Supplementary Note: Sequential redesign of an antibody Fv against a plant aspartokinase/homoserine dehydrogenase

The target was the bifunctional aspartokinase/homoserine dehydrogenase 2, chloroplastic-like isoform X1, of Hibiscus syriacus; the sequence used may be a single domain of it.

Target sequence: MSKVTDMMFDLINKARSRDDSYISALDAVLEKHNSTALDLLDGDDLATFLSQLHHDVSNLKAMLRAIYIAGHVTESFSDFVVGHGELWSAKCYHMLLERMG

Starting binder, an antibody Fv with chains VH and VL: VH: EVQLQESGPSLVKPSQTLSLTCSVTGDSVSIRRWSWIRKFPGNKLEYMGYIKPDDSTYYHPSLKSRISITRDTSKNQYYLQLNSVTTEDTATYYCARSVAEYWGQGTSVTVSS VL: DIVLTQSPATLSVTPGDSVSLSCRASQSVRNLLHWYQQKSHESPRLLIKYASERASGIPSRFSGSGSGTDFTLSINSVETEDFGMYFCQQFYSRSTTFGGGTKLEIK

This is the structural model for those sequences.
């Protein structure tokens, strides 16, 4: 398991500070998962995984964009965003392990 | 930065075994899928096969009886062996990461008497 | 094997022209298609990932579109450095295949 919680707080801090680099930071995470999927999957399994990954990343970007626009985040919303990132990471790990067998 | 470099003979006689080495820097041969691709005269590309992190391999069916892909994690290298070559195996051989995000420089191999 | 048919085989243009290169798959490969450029005496270079995403460092004049069976690589205002071969690759099946290529050459 990656250190997803620390990464999510970093993304939130960037967005809260109106620092656009949260976009490229999240894209780097996406690329890491893309690379892992390409190493392990093919065919419909790969296409399904990538579609779900890109959808979930789009959702996380939308949440971070909201923080960016507000310039602030409550503790409860920060916890909500971190929780979604952790669920997303666990889902990705489960999907890769399930297909590996 | 990931770099891949092929090495091996430029001339091989028919019926012999072609052996090529890919030296990898900036990444690890133990944690990625690593592949071999060749380009024939006339610009036709063929994906030959790959080795995965667990040492399992996939080989194109047309080559399956003749091809072997292996690796040495201590040297950070992986290898191609192609047995019983003919003049039809004359090509430029490339190592590549994964499906081919990164390509080596390529090495030209001629199979001729 | 999934066959990728690229057209045209050769495309002759003047720098500044805008062009489109076609790749057609014999069956759906969804968006699991990459585009590569290969200049003379060089190895292939990844241009477009997953049918539509520019690879790192690729100029914005390159774009890709399509999914399923029909894919297009577009070059807006061709530059002299763009001449060379262009290949598509599907990785939907384990038996990954490439198209036959399109040669982009100066008119």
């Amino acid at each position: 398991m990656s250190k997803v919680t620390d990464m999510m707080f970093d993304l939130i801090n960037k967005a809260r500070s109106r620092d656009d680099s949260y976009i490229s930071a999240l894209d780097a995470v996406l690329e890491k998962h893309n690379s892992t999927a390409l190493d392990l999957l093919d065919g419909d399994d790969l296409a399904t995984f990538l579609s779900q990954l890109h959808h979930d990343v789009s959702n996380l970007k939308a949440m971070l964009r909201a923080i960016y626009i507000a310039g602030h985040v409550t503790e409860s919303f920060s916890d909500f965003v971190v929780g979604h990132g952790e669920l997303w990471s666990a889902k990705c790990y489960h999907m890769l392990l399930e297909r590996m067998g | 930065e990931v770099q891949l470099q092929e090495s091996g003979p430029s001339l091989v006689k028919p019926s012999q075994t072609l052996s090529l080495t890919c030296s990898v820097t900036g990444d690890s041969v133990s944690i990625r899928r690593w592949s071999w691709i060749r380009k024939f005269p006339g610009n036709k590309l063929e994906y030959m096969g790959y080795i995965k992190p667990d040492d399992s391999t996939y080989y194109h069916p047309s080559l399956k009886s003749r091809i072997s892909i292996t690796r040495d994690t201590s040297k950070n290298q992986y290898y191609l062996q192609l047995n019983s070559v003919t003049t039809e195996d004359t090509a430029t051989y490339y190592c590549a990461r994964s499906v081919a995000e990164y390509w080596g420089q390529g090495t030209s191999v001629t199979v001729s008497s | 094997d999934i066959v990728l048919t690229q057209s045209p085989a050769t495309l002759s243009v003047t720098p500044g022209d805008s062009v489109s290169l076609s790749c057609r798959a014999s069956q759906s490969v969804r968006n699991l298609l990459h585009w590569y450029q290969q200049k003379s005496h060089e190895s292939p270079r990844l241009l477009i990932k997953y049918a539509s995403e520019r690879a790192s460092g690729i100029p914005s004049r390159f774009s890709g579109s399509g999914s399923g069976t029909d894919f297009t690589l577009s070059i807006n205002s061709v530059e002299t450095e763009d001449f060379g071969m262009y290949f598509c690759q599907q990785f939907y099946s384990r038996s990954t295949t490439f198209g036959g290529g399109t040669k982009l050459e100066i008119k």

Residues were numbered sequentially along each chain as shown, not by an antibody scheme. Changes were tried one round after another, each on the running best, and were kept only when the new design was predicted to be better. Structures and binding outcomes alike were computed from models of the complex; nothing was measured.

The modelled site on the target was a helical surface interrupted by a short loop, Leu41 to Gly43. It combined acidic residues (Glu31, Asp39, Asp42, Asp44) with nonpolar ones (Leu38, Leu46, Ala47, Leu50). In the starting design, VH Arg32 hydrogen-bonded to target Ser35 and VH Arg33 packed against Asp39. In VL, Arg30, Lys49 and Arg94 formed salt bridges with Asp44, Glu31 and Asp42. VL Leu32 lay on Leu46 and Ala47, Tyr50 on Asn34 and Leu50, and Phe91 on Leu38 and Leu46. VL Tyr92 contacted Gly43 and Asp44, with hydrogen bonds to both.

Round 1. The changes were VH S98W and VL R30S/L32R/Y92H. The interface of this variant was predicted to be much worse than that of the running best, which was kept. VH Ser98 had only grazed Leu38 and Asp39, whereas the three VL residues all made substantial contacts. The variant could not be placed reliably, so its new contacts are unknown. Putting a charged Arg where Leu32 had met Leu46 and Ala47 may have been one cost among several.

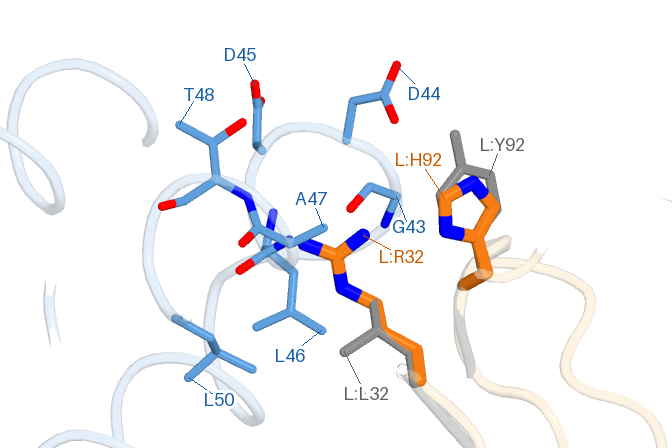
Close-up of VL L32R and Y92H laid onto the earlier design's pose, near target Gly43, Asp44, Leu46 and Ala47, with old side chains gray, new ones orange and target residues blue. The close-ups each come from a single predicted structure, whose polar contacts are dashed; the text counts only contacts that most of the models share.

Round 2. The changes were VL R30M/L32F. One would expect this variant to bind the target about as tightly as the running best, which was retained. Arg30 gave up its salt bridge with Asp44, and Met30 packed on Ser51 instead. Phe32 rested on Ala47 and Leu50. Elsewhere VH Lys52 gained a salt bridge with Asp42, while VL Tyr92 lost its hydrogen bonds. The new contacts may have offset the old ones.

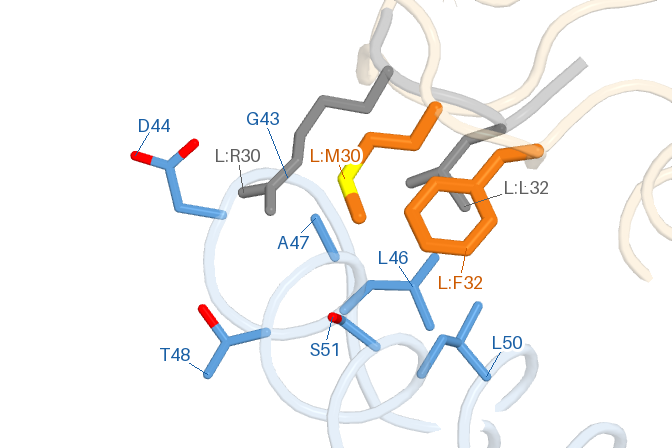
Close-up of VL R30M and L32F with target Asp44, Leu46, Ala47, Leu50 and Ser51.

Round 3. The changes were VH K52N and VL L32Y. Together they were predicted to render the binder far less sticky toward the target, and the running best stood. VH Lys52 had touched Asp39 only lightly, and VL Leu32 had covered Leu46 and Ala47. No dependable model of the new contacts emerged. Losing a positive charge near an acidic surface may have contributed, but the two changes were not separated.

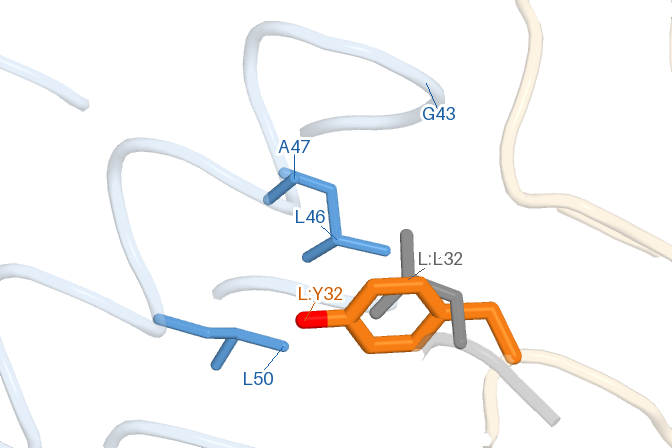
Close-up of VL L32Y with target Gly43, Leu46, Ala47 and Leu50.

Round 4. The changes were VH R33Q/S98G and VL Y92H/R94K. The complex with this variant was predicted to bind less tightly than the running best, which was kept. VH Arg33 had packed on Asp39, and VL Arg94 had both packed on Asp42 and bridged to it. The replacements had no trustworthy placement. Gln33 removed a positive charge beside Asp39, a plausible cost, although Lys94 preserved the charge at its own position.

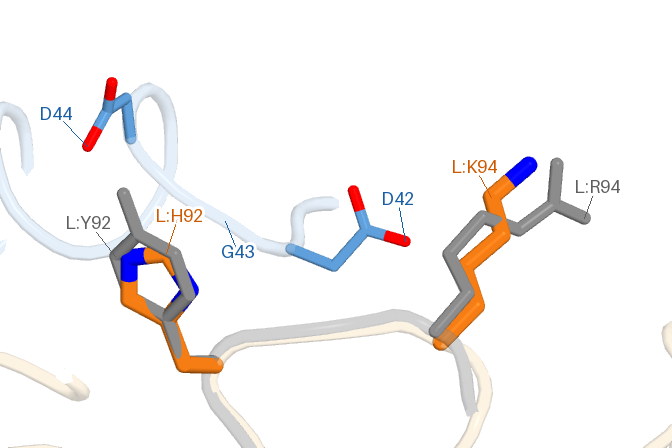
Close-up of VL Y92H and R94K laid onto the earlier design's pose, with target Asp42, Gly43 and Asp44.

Round 5. The changes were VH R32K/R33H and VL Y50S/Y92T. The interface of this variant was judged likely worse than that of the running best, which remained in place. The original residues had contacted Ser35 and Asp39 from VH, and Asn34, Leu50, Gly43 and Asp44 from VL. Where the new side chains settled was unclear. Both VL changes replaced a large aromatic ring with a small side chain, which probably reduced the contact available.

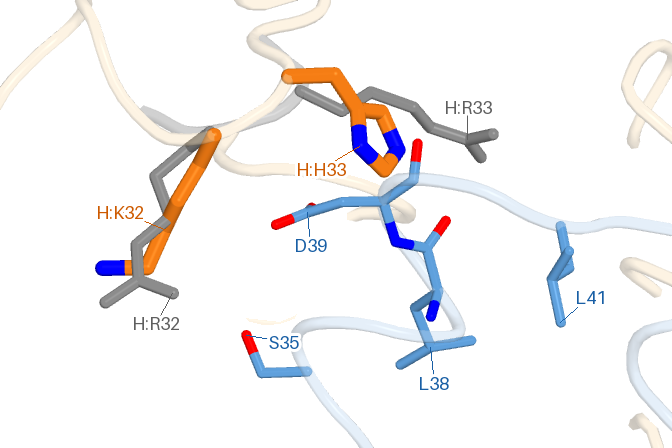
Close-up of VH R32K and R33H laid onto the earlier design's pose, with target Ser35, Leu38, Asp39 and Leu41.

Round 6. The changes were VH R33I and VL Y92I. One would expect this variant to bind the target more weakly than the running best, so neither change was carried forward. Arg33 had packed on Asp39, and Tyr92 had contacted Gly43 and Asp44. The model left the new contacts unresolved. As with Gln33, Ile33 took a positive charge away from the neighborhood of Asp39, which may have hurt.

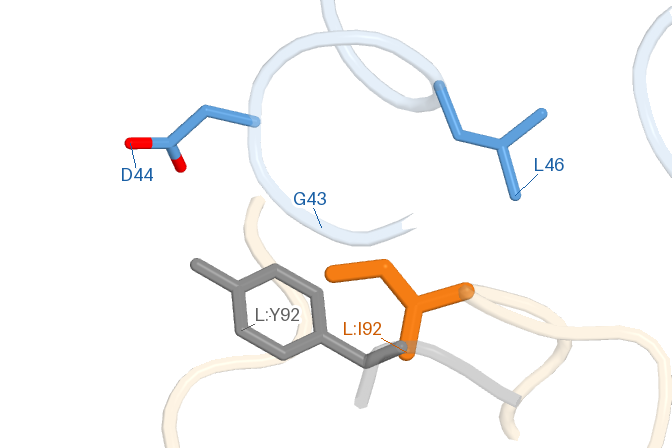
Close-up of VL Y92I with target Gly43, Asp44 and Leu46.

Round 7. The changes were VH Y50K and VL E53Y/F91R/R94E. They were predicted to leave the binder much less sticky toward the target, and the running best was unchanged. VH Tyr50 and VL Glu53 had made only slight contacts, with Asp42 and His54. VL Phe91 had packed on Leu38 and Leu46, and Arg94 had paired with Asp42. The variant had no reliable pose, but Glu94 would have set a negative charge near Asp42, a likely source of repulsion.

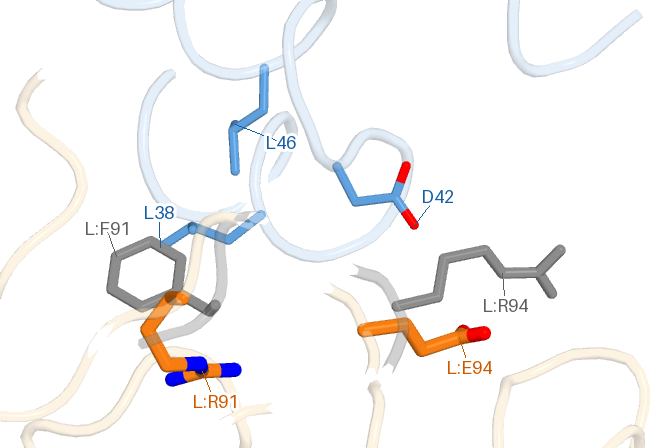
Close-up of VL F91R and R94E with target Leu38, Asp42 and Leu46.

Round 8. The changes were VL K49Y/F91H. The complex with this variant was predicted to bind less tightly than the running best, which was retained. Lys49 had formed a salt bridge with Glu31, and Phe91 had covered Leu38 and Leu46. The new contacts could not be modelled with confidence. Tyr49 could not replace the lost positive charge, and His91 was more polar than Phe beside two leucines; either may have mattered.

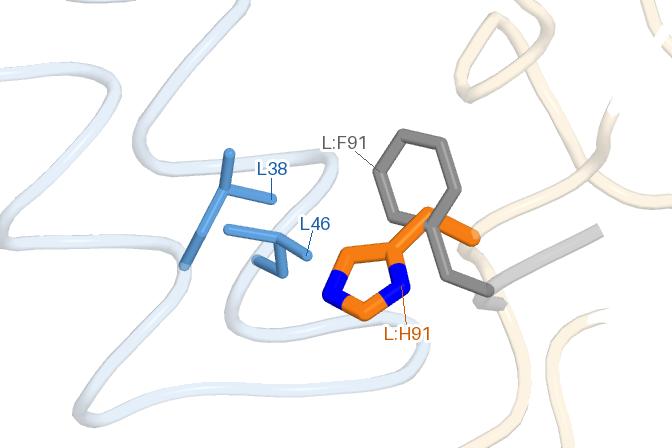
Close-up of VL F91H with target Leu38 and Leu46.

Round 9. The changes were VL L32H/Y50Q. The interface of this variant was predicted to be worse than that of the running best, which stayed as it was. Leu32 had met Leu46 and Ala47, while Tyr50 had packed on Asn34 and Leu50. The positions of His32 and Gln50 were uncertain. Gln50 lacked the aromatic ring of Tyr, a possible loss of packing, but the share owed to each change is unknown.

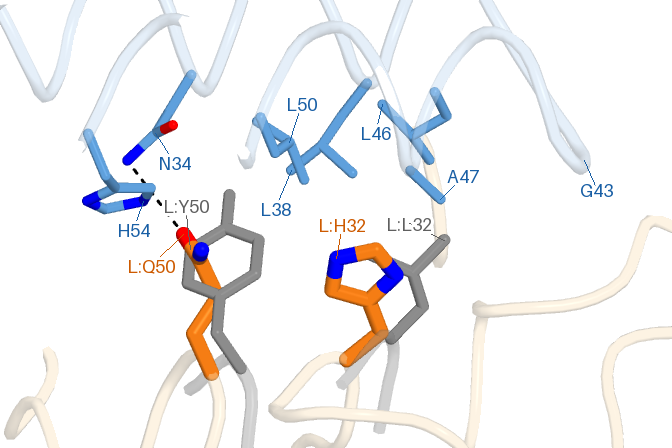
Close-up of VL L32H and Y50Q with target Asn34, Leu46, Ala47, Leu50 and His54.

Round 10. The changes were VH S98R and VL L32Y/E53L. One would expect this variant to bind the target just as tightly as the running best, so none of them was adopted. The pose shifted. Arg98 packed on Ser35 and formed a salt bridge with Asp39, while the Tyr32 side chain hydrogen-bonded to the backbone of Leu50. Leu53 reached Asp27 and Glu31. Against these gains, VL Arg30 lost its packing on Ala47 and Phe91 its packing on Leu46, which may explain the balance.

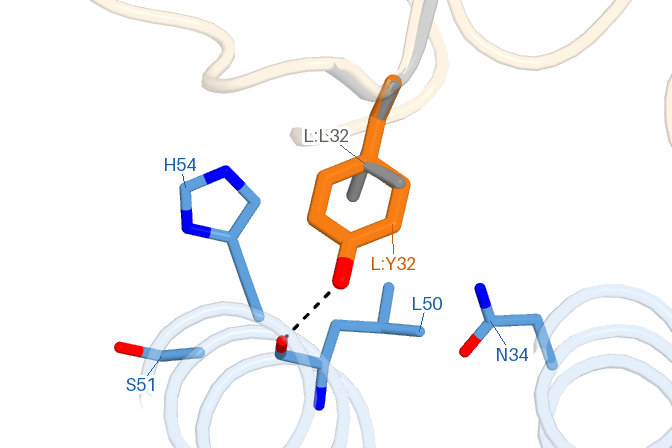
Close-up of VL L32Y, the old binder laid onto the new pose, with target Asn34, Leu50, Ser51 and His54.

Round 11. The changes were VH S98W and VL R30N. The pair was predicted to make the binder less sticky toward the target, and the running best was kept. Ser98 had barely met Leu38 and Asp39, whereas Arg30 had bridged to Asp44 and packed on Ala47. Neither new side chain could be located securely. Asn30 is shorter than Arg and uncharged, a possible cost, though Round 2 suggested that the charge could be given up in other company.

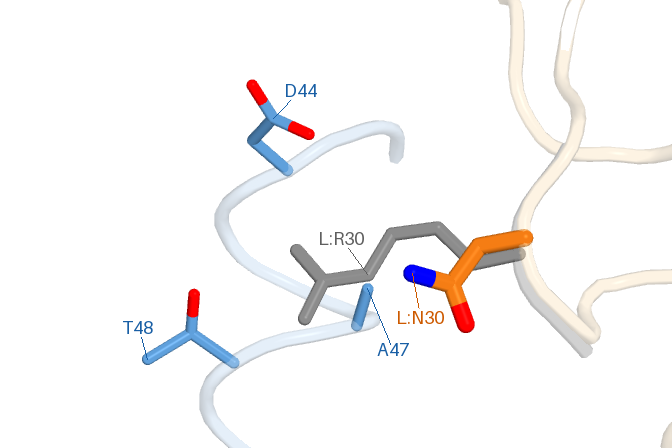
Close-up of VL R30N laid onto the earlier design's pose, with target Asp44, Ala47 and Thr48.

Round 12. The changes were VH S56R/E101D. The complex with this variant was predicted to bind about as tightly as the running best, which was not replaced. Neither position had a steady target contact before or after. Some neighbors moved: VH Val99 gained packing on Leu38, while VL Leu32 and Phe91 lost theirs on Leu46. The absence of direct contact fits the small effect.

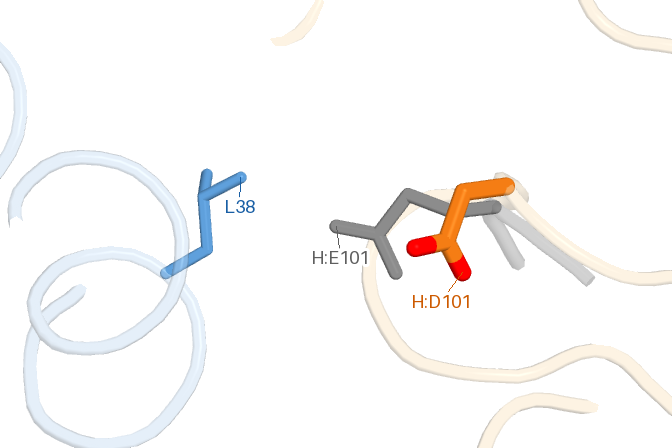
Close-up of VH E101D with target Leu38.

Round 13. The changes were VH E101N and VL L32S/Y50P. The interface of this variant was judged likely equal to that of the running best, which was kept. Asn101 came lightly against Glu31 and Ser35. Ser32 only brushed Ala47 and Leu50, and Pro50 still packed on Leu50. VL Arg94 lost its salt bridge with Asp42, but Arg30 gained a hydrogen bond to Thr48 and VH Val99 packed on Leu38. These gains may have compensated for the thinner contact at position 32.

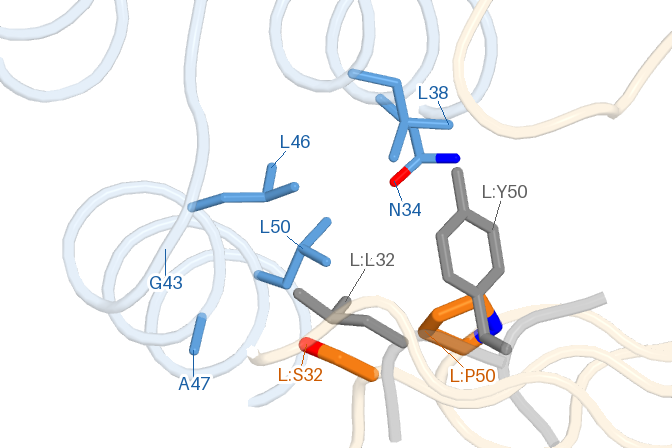
Close-up of VL L32S and Y50P with target Asn34, Leu46, Ala47 and Leu50.

Round 14. The changes were VL N31F/Y50H. One would expect this variant to bind the target more tightly than the running best, and both changes were carried forward. Asn31 had no steady contact, whereas Phe31 packed on Ala47, Leu50 and Ser51. His50 kept only a light touch on Leu50. VH Glu101 now lay near Glu31, an unfavorable pairing of like charges. The large nonpolar ring of Phe31 probably helped, though the two changes were not tested apart.

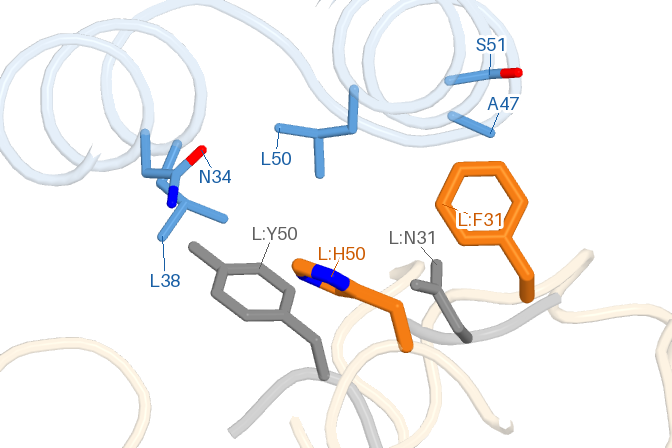
Close-up of VL N31F and Y50H with target Asn34, Ala47, Leu50 and Ser51.

Round 15. On this new running best, the changes were VH E101I and VL F31S/Y92H/R94H. They were predicted to render the binder far less sticky toward the target, and the running best stood. Glu101 had been close to Glu31, Phe31 had packed on Ala47, Leu50 and Ser51, and Tyr92 had held Gly43 and Asp44. Arg94 had only skimmed Asp42. The new arrangement was not resolved. Ser31 gave up the bulk of Phe, a likely part of the loss.

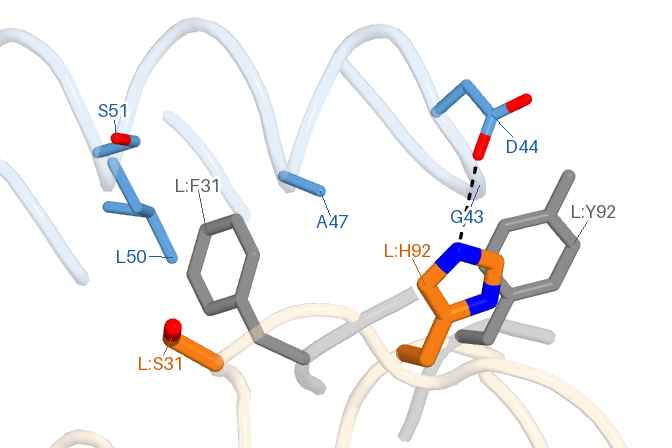
Close-up of VL F31S and Y92H with target Gly43, Asp44, Ala47, Leu50 and Ser51.

Round 16. The changes were VH S98R and VL L33F/H50Y/E53Q. The complex with this variant was predicted to bind more tightly than the running best, and all four were carried forward, returning VL position 50 to Tyr. Arg98 packed on Ser35, Leu38 and Asp39 and bridged to Asp39. Tyr50 packed on Asn34 and His54. Phe33 had no steady target contact, and Gln53 only brushed Leu30 and His54. VL Arg30 lost its salt bridge with Asp44. The charge pairing of Arg98 with Asp39 probably contributed.

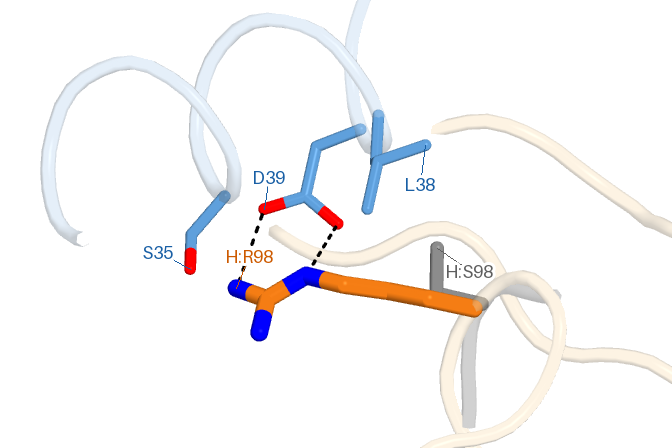
Close-up of VH S98R, the old binder laid onto the new pose, with target Ser35, Leu38 and Asp39.

Round 17. The changes were VH D55G and VL L32I/Y92V. The interface of this variant was predicted to be better than that of the running best, and all three were carried forward. Gly55, like Asp55, had no steady contact, and Ile32 kept the packing on Ala47 and Leu50. Tyr92 had by then packed only on Ala47, and Val92 made slight contacts there and with Gly43 and Asp44. VL Arg94 lost its salt bridge with Asp42, while the Arg30 side chain gained a hydrogen bond to the backbone of Ala47. These contacts do not clearly explain the gain.

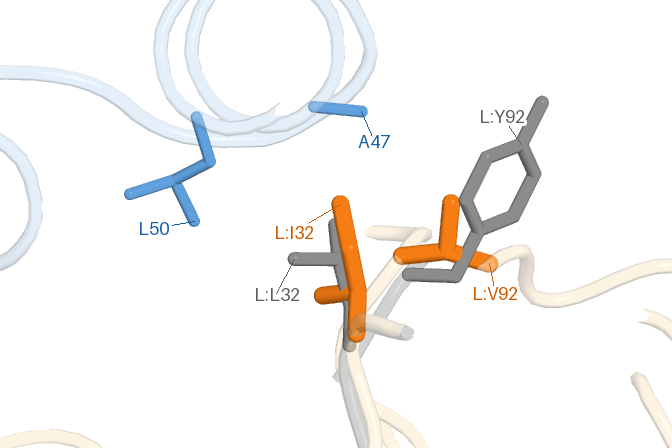
Close-up of VL L32I and Y92V with target Ala47 and Leu50.

Round 18. The changes were VH I31R and VL Y50Q/F91M/R94N. One would expect this variant to bind the target much more weakly than the running best, which was retained. Arg31 touched Asp39 as lightly as Ile31 had, and Met91 still packed on Leu38. Gln50 replaced packing on Asn34, Leu50 and His54 with a hydrogen bond to Asn34. Asn94 only grazed Asp42 and Gly43. The loss of the Tyr50 ring and the Arg94 charge may both have contributed.

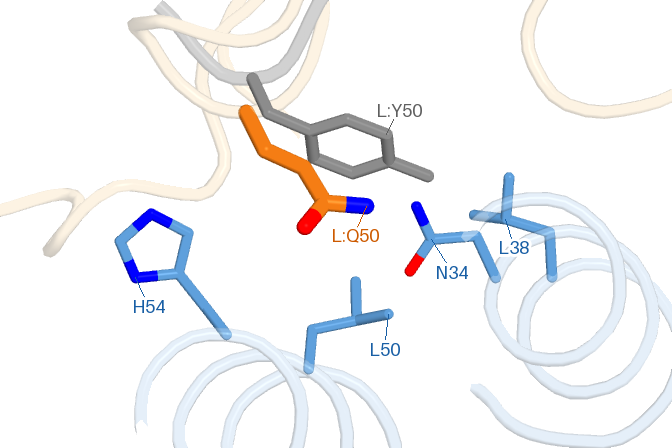
Close-up of VL Y50Q with target Asn34, Leu38, Leu50 and His54.

The overall best was therefore the Round 17 design. It differed from the start by VH D55G/S98R and VL N31F/L32I/L33F/E53Q/Y92V, and was predicted to bind far better, with moderate confidence in its modelled interface.

Final binder, VH and VL: VH: EVQLQESGPSLVKPSQTLSLTCSVTGDSVSIRRWSWIRKFPGNKLEYMGYIKPDGSTYYHPSLKSRISITRDTSKNQYYLQLNSVTTEDTATYYCARRVAEYWGQGTSVTVSS VL: DIVLTQSPATLSVTPGDSVSLSCRASQSVRFIFHWYQQKSHESPRLLIKYASQRASGIPSRFSGSGSGTDFTLSINSVETEDFGMYFCQQFVSRSTTFGGGTKLEIK

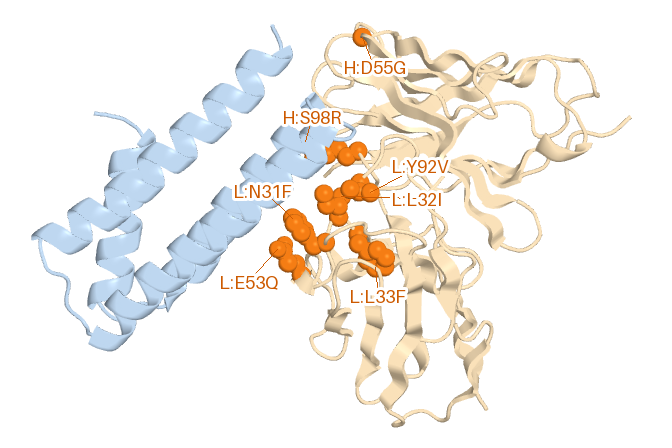
The whole final complex, with the target pale blue, the binder pale orange and the side chains that differ from the start shown as orange spheres.

The predictions favor a binder that answers the acidic residues of this target with positive charge and covers its nonpolar patches with side chains of suitable bulk. On VH, Arg32, Arg33 and Arg98 gathered around Asp39 in the final model, with Arg33 using its backbone to hydrogen-bond, and Lys52 bridged to Asp42. Every replacement tried at Arg33 fell in a weaker variant, always beside other changes. Arg98 appeared once without net gain and once in an improved design, so its benefit seems to depend on its surroundings.

On VL, position 31 favored a large aromatic such as Phe against Leu50, Ser51 and His54. Position 32 suited a nonpolar side chain such as Ile or Leu, though Ser and Tyr were each tolerated in one combination. Tyr50 appeared the safest choice at its position: Gln accompanied losses twice, whereas Pro and His were accepted in particular contexts. Phe91 against Leu38 and Arg94 against Asp42 were best left alone, since every substitution at either accompanied a loss. Lys49, paired with Glu31, was also worth keeping, on the evidence of one combined test.

Position 92 depended on context, as His, Thr and Ile accompanied losses but Val sat in the best design. Arg30 was useful but not strictly required. The clearest things to avoid were negative charge near Asp42 and the loss of aromatic bulk at VL position 31. Because nearly every round combined several changes, these remain predicted preferences that single substitutions and binding measurements would need to test.